# Reshaping a nanobody against a Streptomyces NTF2-family protein

The starting design was a nanobody that sat mainly against the β-strands of its target, a nuclear transport factor 2 family protein from Streptomyces. No binding was measured here; every structure and outcome is a prediction.

Target: MFALQGRLRFANNEPMTGPDAIEAGVKGLFTTVEGLDHTVLHEWADGADTIVELSVDYHRLDGSTATVPVVSIWRTGESGLIDDYRVYFDLAPVST

Starting nanobody: QWQLVESGGGLVQAGGSLRLSCTASGFDLSKYITGWYRQTAGNEREWVAFIILLGTTKYADSVKGRFTISRDNAKNTVYLQMNSLKPEDTAVYYCAASRFFTRRASSYWGQGTPVTVSS

A model of the two together, with the target as the first chain:
Amino acid sequence: MFALQGRLRFANNEPMTGPDAIEAGVKGLFTTVEGLDHTVLHEWADGADTIVELSVDYHRLDGSTATVPVVSIWRTGESGLIDDYRVYFDLAPVST
Amino acid sequence: QWQLVESGGGLVQAGGSLRLSCTASGFDLSKYITGWYRQTAGNEREWVAFIILLGTTKYADSVKGRFTISRDNAKNTVYLQMNSLKPEDTAVYYCAASRFFTRRASSYWGQGTPVTVSS
Repeated sequence: MFALQGRLRFANNEPMTGPDAIEAGVKGLFTTVEGLDHTVLHEWADGADTIVELSVDYHRLDGSTATVPVVSIWRTGESGLIDDYRVYFDLAPVST
Repeated sequence: QWQLVESGGGLVQAGGSLRLSCTASGFDLSKYITGWYRQTAGNEREWVAFIILLGTTKYADSVKGRFTISRDNAKNTVYLQMNSLKPEDTAVYYCAASRFFTRRASSYWGQGTPVTVSS
């Protein structure tokens, strides 16, 4: 899970900090979409960092779907808690 | 019911081997980042090993070369093969699975399986 100072950045949005804010932000996401389906394309590990390339289907509330390529990068501390989690993708096709 | 169940812990002499198993029920473990943590008395949990979605593995420096994580998708099970065990490997070992951006709980933890390595 997330460290007390852990951050989650979603596209170009301002990062959320701490487990409670992150949980609230993720729950907020699911008020704007019906669901997500992930297909993992590639993955890498480099020290404390993990990198995953995905194709993500965003199922909108109106029943339509946006499919976007996504790269997620996260860093884990010694305890296995996430210090930093970054999700990079173009938000425009999902938001509209 | 979404759960992880660990097994395979026990008492072993230093230099010996154990294999821990973690079987998921109620969800597909291959969709989760799965790993092992351990906790000694009076200390915080520390990570031991992870297996990522396509099978890439990561290990804590303290266990590299001695421990191997693997996954059997057909059995919905993750394993931790522990070789060349040391007394400092004595801990309760926990299996955990994490997946972000889902309506369900983003992580699941097992109950823990104790491992004792005697000198």

Numbering runs sequentially along each chain, not by an antibody scheme.

The binder's CDR2 loop gathered around target E43, hydrogen bonding to it through the backbone of residues 53 to 56 and the side chain of T56. In CDR3, F100 and F101 lay against a largely hydrophobic patch including target L8, V26, I82 and Y85, while R103 reached target F30. CDR1's I33 touched target W74, and the framework's Y37 and W47 met the target around G80.

## 1. R103E

With R103E on the binder, predicted affinity roughly matched that of the starting design, which remained the running best. Arginine had hydrogen bonded to the backbone of target V33 and E34. Glutamate lost those bonds but still leaned on target F30, suggesting that the bonds were dispensable.

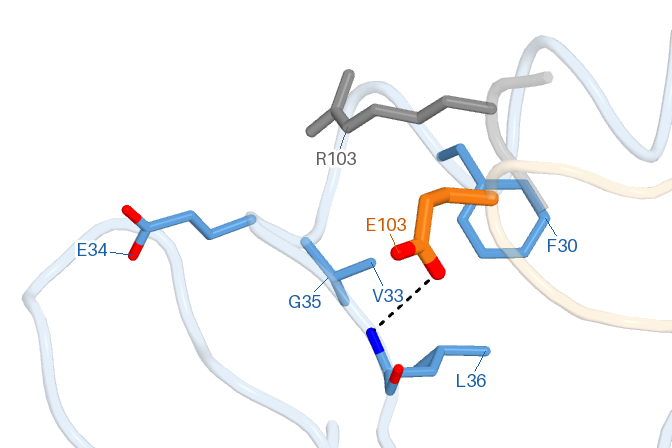
R103E near target F30, V33 and E34, with the old side chain gray, the new one orange and target residues blue. The close-ups each come from a single predicted structure, whose polar contacts are dashed; some don't hold up in repeat predictions, and the text doesn't count them.

## 2. L54R/S106I

The predicted consequence of L54R/S106I for complex formation was a large loss. Binder L54 had rested against target V40, H42 and E43, whereas S106 only grazed target M1. The variant could not be placed reliably, but losing the leucine's packing seems the likelier cause.

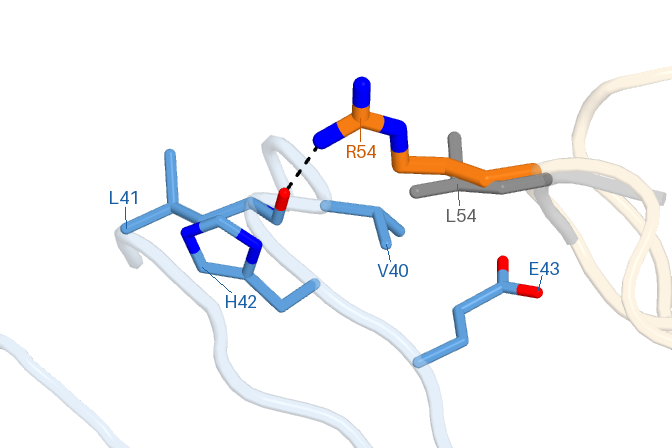
L54R beside target V40, H42 and E43.

## 3. F101W/S106V

Following F101W/S106V, the target was expected to be bound far worse than by the running best. Binder F101 had nestled among target L8, F10, V26, L36, Y85 and V87. Tryptophan may have been too bulky there, although no dependable structure emerged and S106V could have contributed.

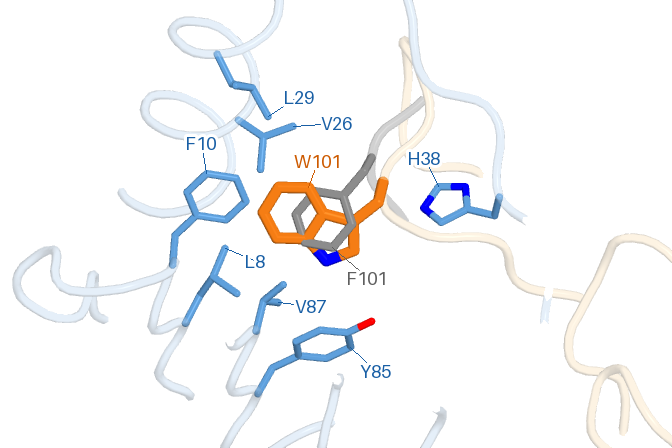
F101W among target L8, F10, V26 and Y85.

## 4. I33N/R103L

The I33N/R103L variant's modelled affinity was far lower than that of the running best, and its position was uncertain. Asparagine put a polar amide where binder I33 had met the ring of target W74, while leucine removed R103's hydrogen-bonding group. Their effects could not be separated.

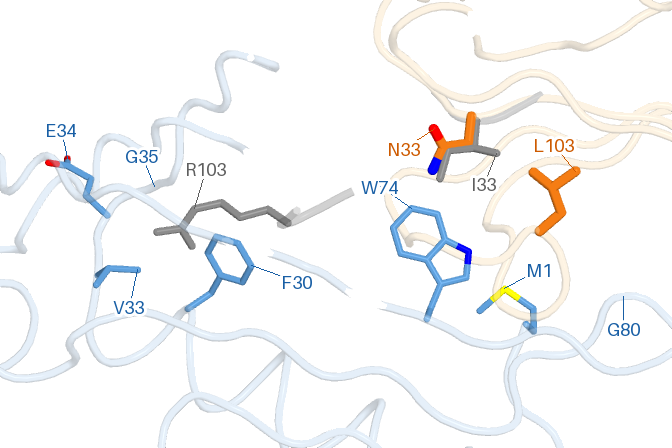
I33N/R103L laid onto the earlier design's pose, near target F30, E34 and W74.

## 5. L53I/F100R

With L53I/F100R, predicted affinity decreased sharply, and no clear binding arrangement remained. Binder L53 had touched target V40, and F100 had covered target I82 and Y85. A charge on that hydrophobic surface would plausibly be costly, and isoleucine's branching near the backbone might also have disturbed CDR2.

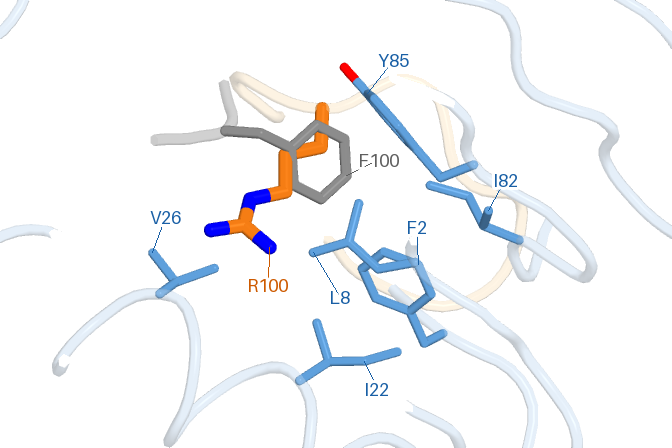
F100R overlaid on the earlier design's pose, with target L8, V26, I82 and Y85.

## 6. L53Q/R103L

For L53Q/R103L, the computed effect on binding was a loss. Glutamine made the binder's contact with target V40 more polar, and leucine could not reproduce R103's bonds to the target backbone. Without a trustworthy structure, either explanation remained tentative.

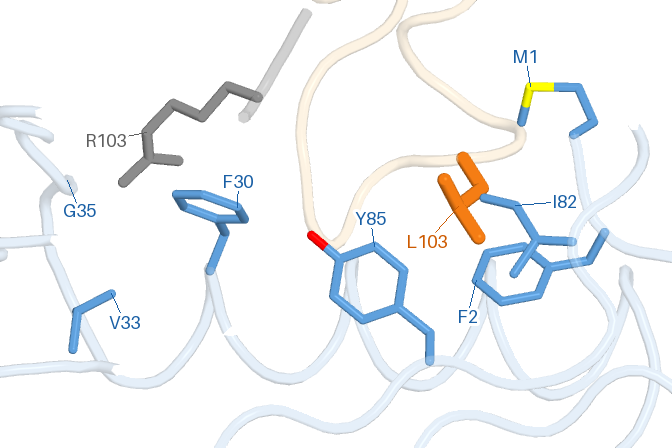
R103L superimposed on the earlier design's pose, near target F30, V33 and G35.

## 7. L53N/F101Y

After L53N/F101Y, the nanobody was predicted to bind worse than the running best. Both substitutions added polarity at hydrophobic contacts: an amide beside target V40, and a hydroxyl on the ring that had faced target L8 and V26. Burying those groups may have been unfavorable, though their placement was unresolved.

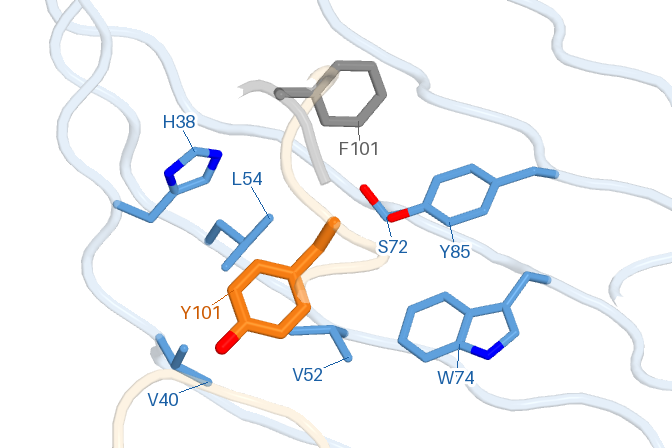
F101Y laid onto the earlier design's pose, with target H38, V40, W74 and Y85.

## 8. I52R/S107W

The computed affinity of I52R/S107W was far below that of the running best, with no convincing fit to the target. Binder I52 had sat against target E43 and T50, while S107 merely brushed target M1. Arginine can pair with glutamate, but here it may have crowded the CDR2 hydrogen bonds to target E43.

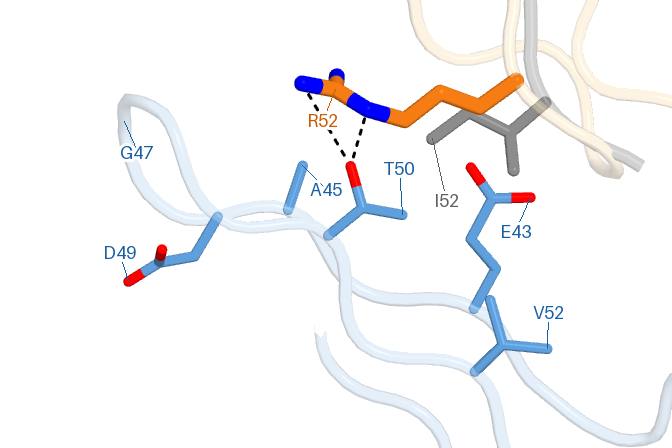
I52R beside target E43, A45 and T50.

## 9. I52L

With I52L alone, predicted affinity increased greatly, and this variant became the running best. Leucine touched target E43 and T50 just as isoleucine had, so the contacts do not explain the gain. Moving the branch one carbon farther from the backbone may have let an equally hydrophobic side chain fit more comfortably.

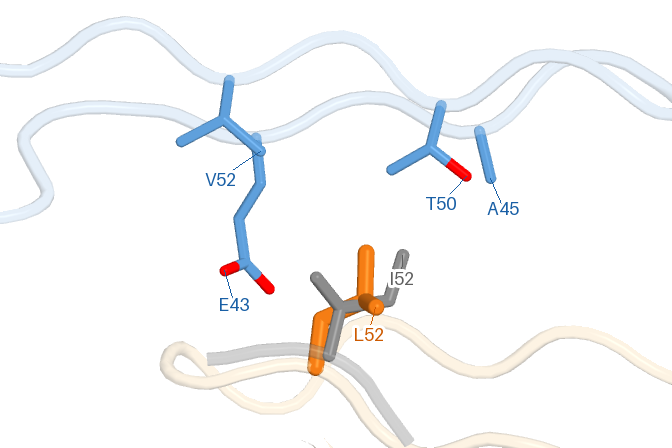
I52L beside target E43, A45 and T50.

## 10. F100L/R103E

Adding F100L/R103E to the I52L design brought a predicted loss in binding. Binder residue 100 left target I82 and Y85 for W74, while E103 kept its contact with target F30 but lost arginine's hydrogen bonds. Because R103E alone had been neutral earlier, the missing aromatic ring was the stronger suspect.

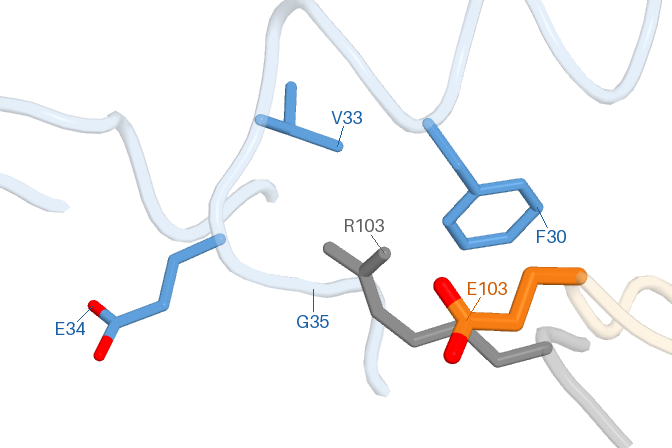
R103E near target F30, V33 and E34.

## 11. R103P

Following R103P, the target was expected to be bound less well than by the running best. Proline touched target F10 in place of arginine's contacts with target F30, V33 and E34. Binder F100 also lost target I82 and Y85, and binder W47 lost target S79. Proline's constrained backbone probably reshaped CDR3.

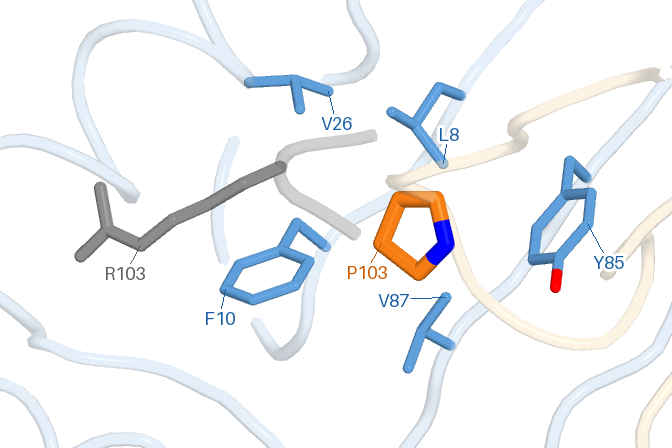
R103P with the old binder laid onto the new pose, near target L8, F10 and V26.

## 12. G55N/K58Y

The G55N/K58Y variant's predicted affinity was much lower than the running best's, and it found no well-defined position. Binder K58 had touched target A45 and hydrogen bonded to target T50 and the G47 backbone. A rigid tyrosine might not reproduce that geometry, and replacing G55 could have strained the CDR2 turn.

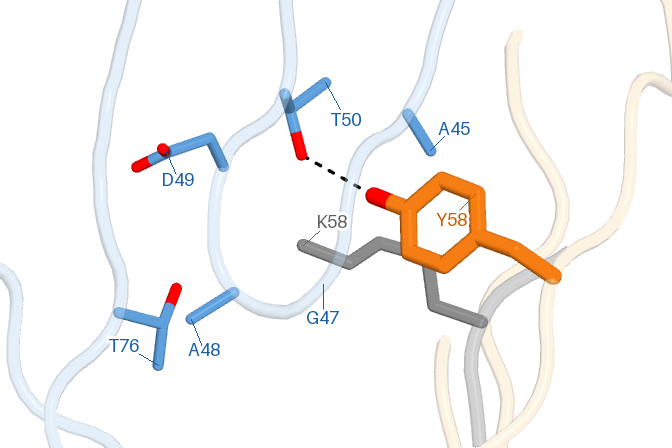
K58Y near target A45, G47 and T50.

## 13. T56R

With T56R on the binder, computed affinity fell steeply. Threonine had fitted against target E43, bonding through both its backbone and its hydroxyl. No reliable complex was obtained, but the result suggests that a short, well-placed hydrogen-bond donor mattered more than an opposite charge.

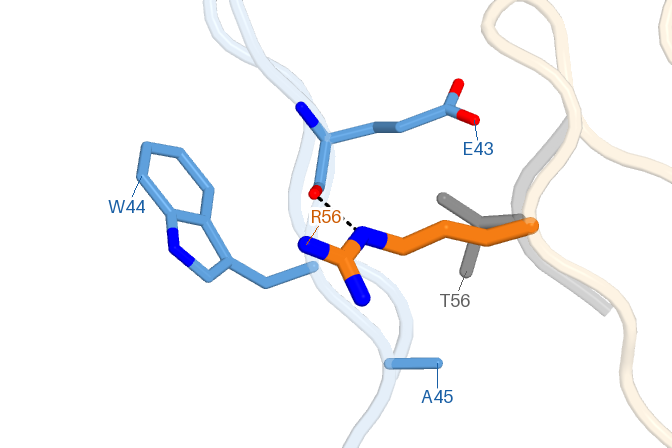
T56R beside target E43, W44 and A45.

## 14. K58Q/S106R

The predicted consequence of K58Q/S106R was a gain in binding, and both substitutions joined I52L in the running best. Glutamine preserved lysine's contacts with target A45, G47 and T50, so these apparently needed no positive charge. Binder residue 106 had no consistent contact before or after.

Elsewhere, binder W47 exchanged target S79 for A48, binder F101 exchanged target V87 for F2, and binder F50 picked up target T76. This resettling may have helped, but neither substitution could be credited alone.

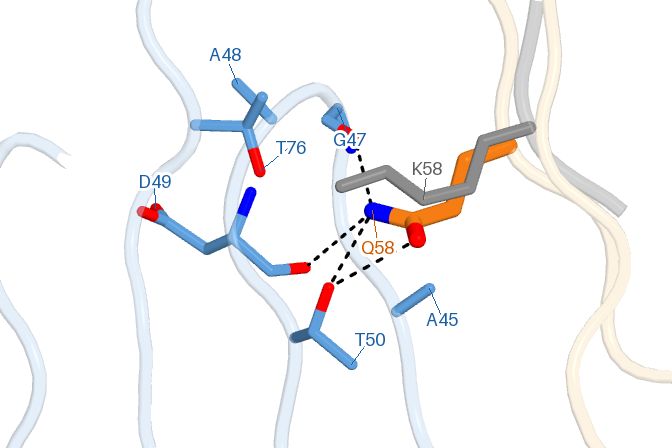
K58Q near target A45, G47 and T50.

## 15. F50Y/L53N

After F50Y/L53N, binding was predicted to be far weaker than for the running best. Tyrosine gave up F50's contact with target T76, leaned on target W74 and hydrogen bonded to target T50 and W74. N53 kept leucine's partners, but binder W47 lost target A48 and its backbone bond to target E78. The new hydrogen bonds seemingly did not repay the disturbed packing or the added polarity beside target V40.

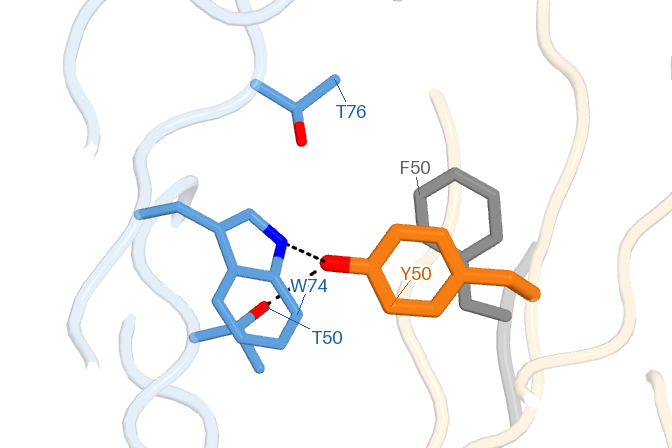
F50Y among target T50, W74 and T76.

## 16. R103E/A105G

The modelled affinity of R103E/A105G was higher than that of the running best, and both substitutions were carried forward. Binder residue 103 moved from target F30, V33 and E34 to H38, bonding to its backbone and side chain despite the like charge of nearby target D37. Binder T102 also bonded to target H38, and R104 took over the contact with target F30.

Binder residue 105 made no lasting contact in either form. Since R103E had not helped earlier, glycine's flexibility may have allowed this rearrangement, although the background design had changed too.

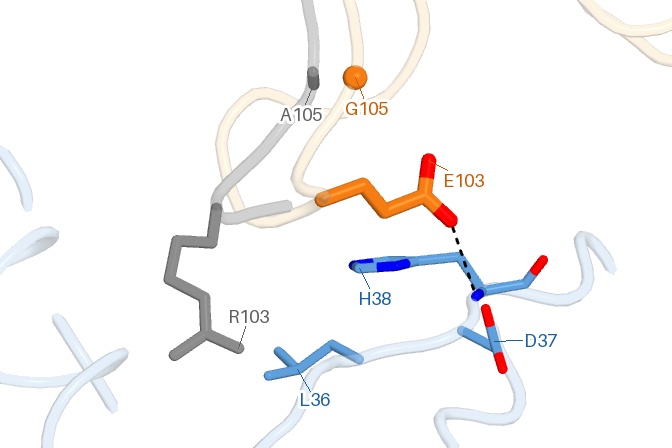
R103E/A105G with the old binder laid onto the new pose, beside target L36, D37 and H38.

## 17. F50N/L54E

With F50N/L54E, predicted affinity dropped far below the running best, leaving the binding arrangement uncertain. Asparagine removed the binder's ring from target T76, and glutamate put a negative charge where leucine had met target V40, H42 and E43. Lost packing and repulsion from target E43 were both plausible causes.

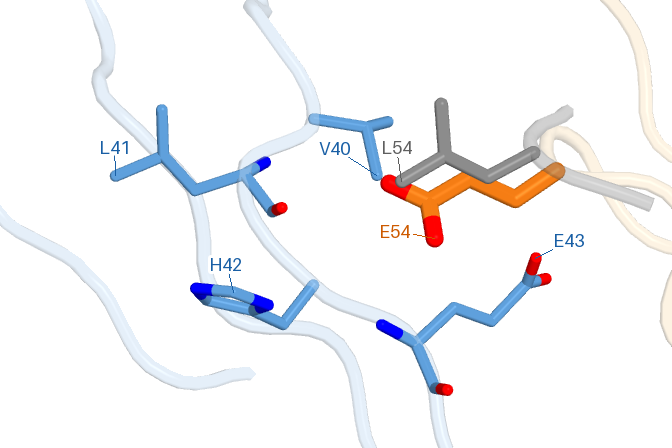
L54E beside target V40, H42 and E43.

## 18. L52K

For L52K, the computed effect on complex formation was a large loss. Leucine had fitted against target E43 and T50, whereas the lysine variant could not be positioned with confidence. Together with the I52R-containing variant, this suggested that the site suited a compact hydrophobic residue better than a long, charged one.

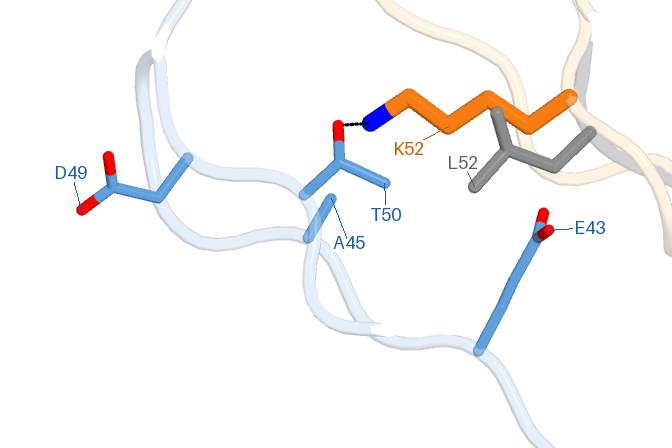
L52K near target E43, D49 and T50.

## 19. F50W/R99Y

Following F50W/R99Y, the target was expected to be bound far worse than by the running best. Tryptophan met target W74 instead of T76, and tyrosine rested against target H38, whose backbone R99 had hydrogen bonded. The binder shifted, and its W47 lost target A48 and the bonds to target G77 and E78. As with F50Y, a larger ring may have displaced the framework, though neither was tested alone.

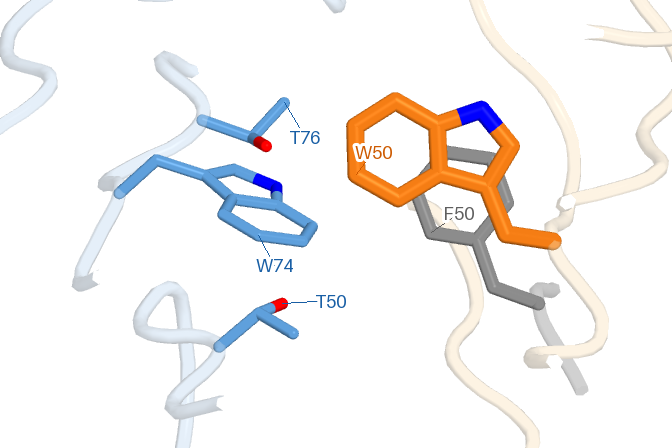
F50W among target T50, W74 and T76.

## The final design

The best design overall was variant 16, carrying I52L/K58Q/R103E/A105G/S106R. It was predicted to bind far better than the start, with a confidently modelled interface.

Final nanobody: QWQLVESGGGLVQAGGSLRLSCTASGFDLSKYITGWYRQTAGNEREWVAFILLLGTTQYADSVKGRFTISRDNAKNTVYLQMNSLKPEDTAVYYCAASRFFTERGRSYWGQGTPVTVSS

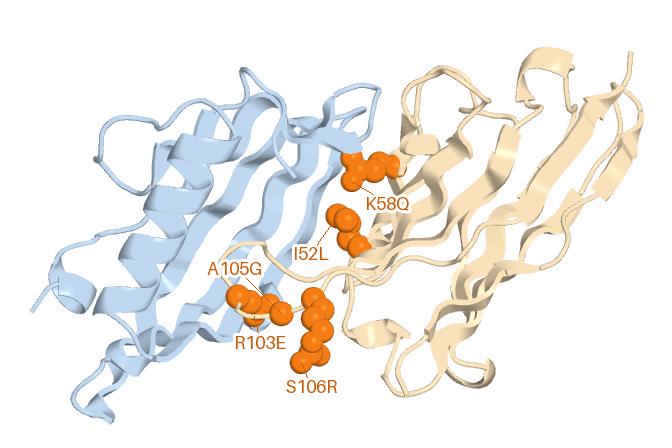
The final complex, with the target pale blue, the binder pale orange and side chains that differ from the start as orange spheres.

## What this target wants from a binder

The predictions favored a CDR2 that held target E43 with backbone hydrogen bonds and T56, supported by leucines at binder positions 52 to 54. Leucine at 52 was the only gain traced to a single substitution. At binder position 58, neutral glutamine sufficed to bond with target G47 and T50.

Hydrophobic residues carried much of the remaining interface: binder I33 on target W74, W47 and F50 around target T76, and F101 on target F2, L8, V26 and Y85. Binder F100 ended up against target H38, V40, V52, L54 and W74. Target H38 also drew polar partners in binder R99, T102 and E103, with E103 favored in combination with G105.

The predictions argued against long, positive side chains at binder positions 52 and 56, despite the nearby acid, and against proline at 103. Less directly, paired substitutions cautioned against charge at 54 or 100, polar residues at 33 or 53, and replacing phenylalanine at 50 or 101.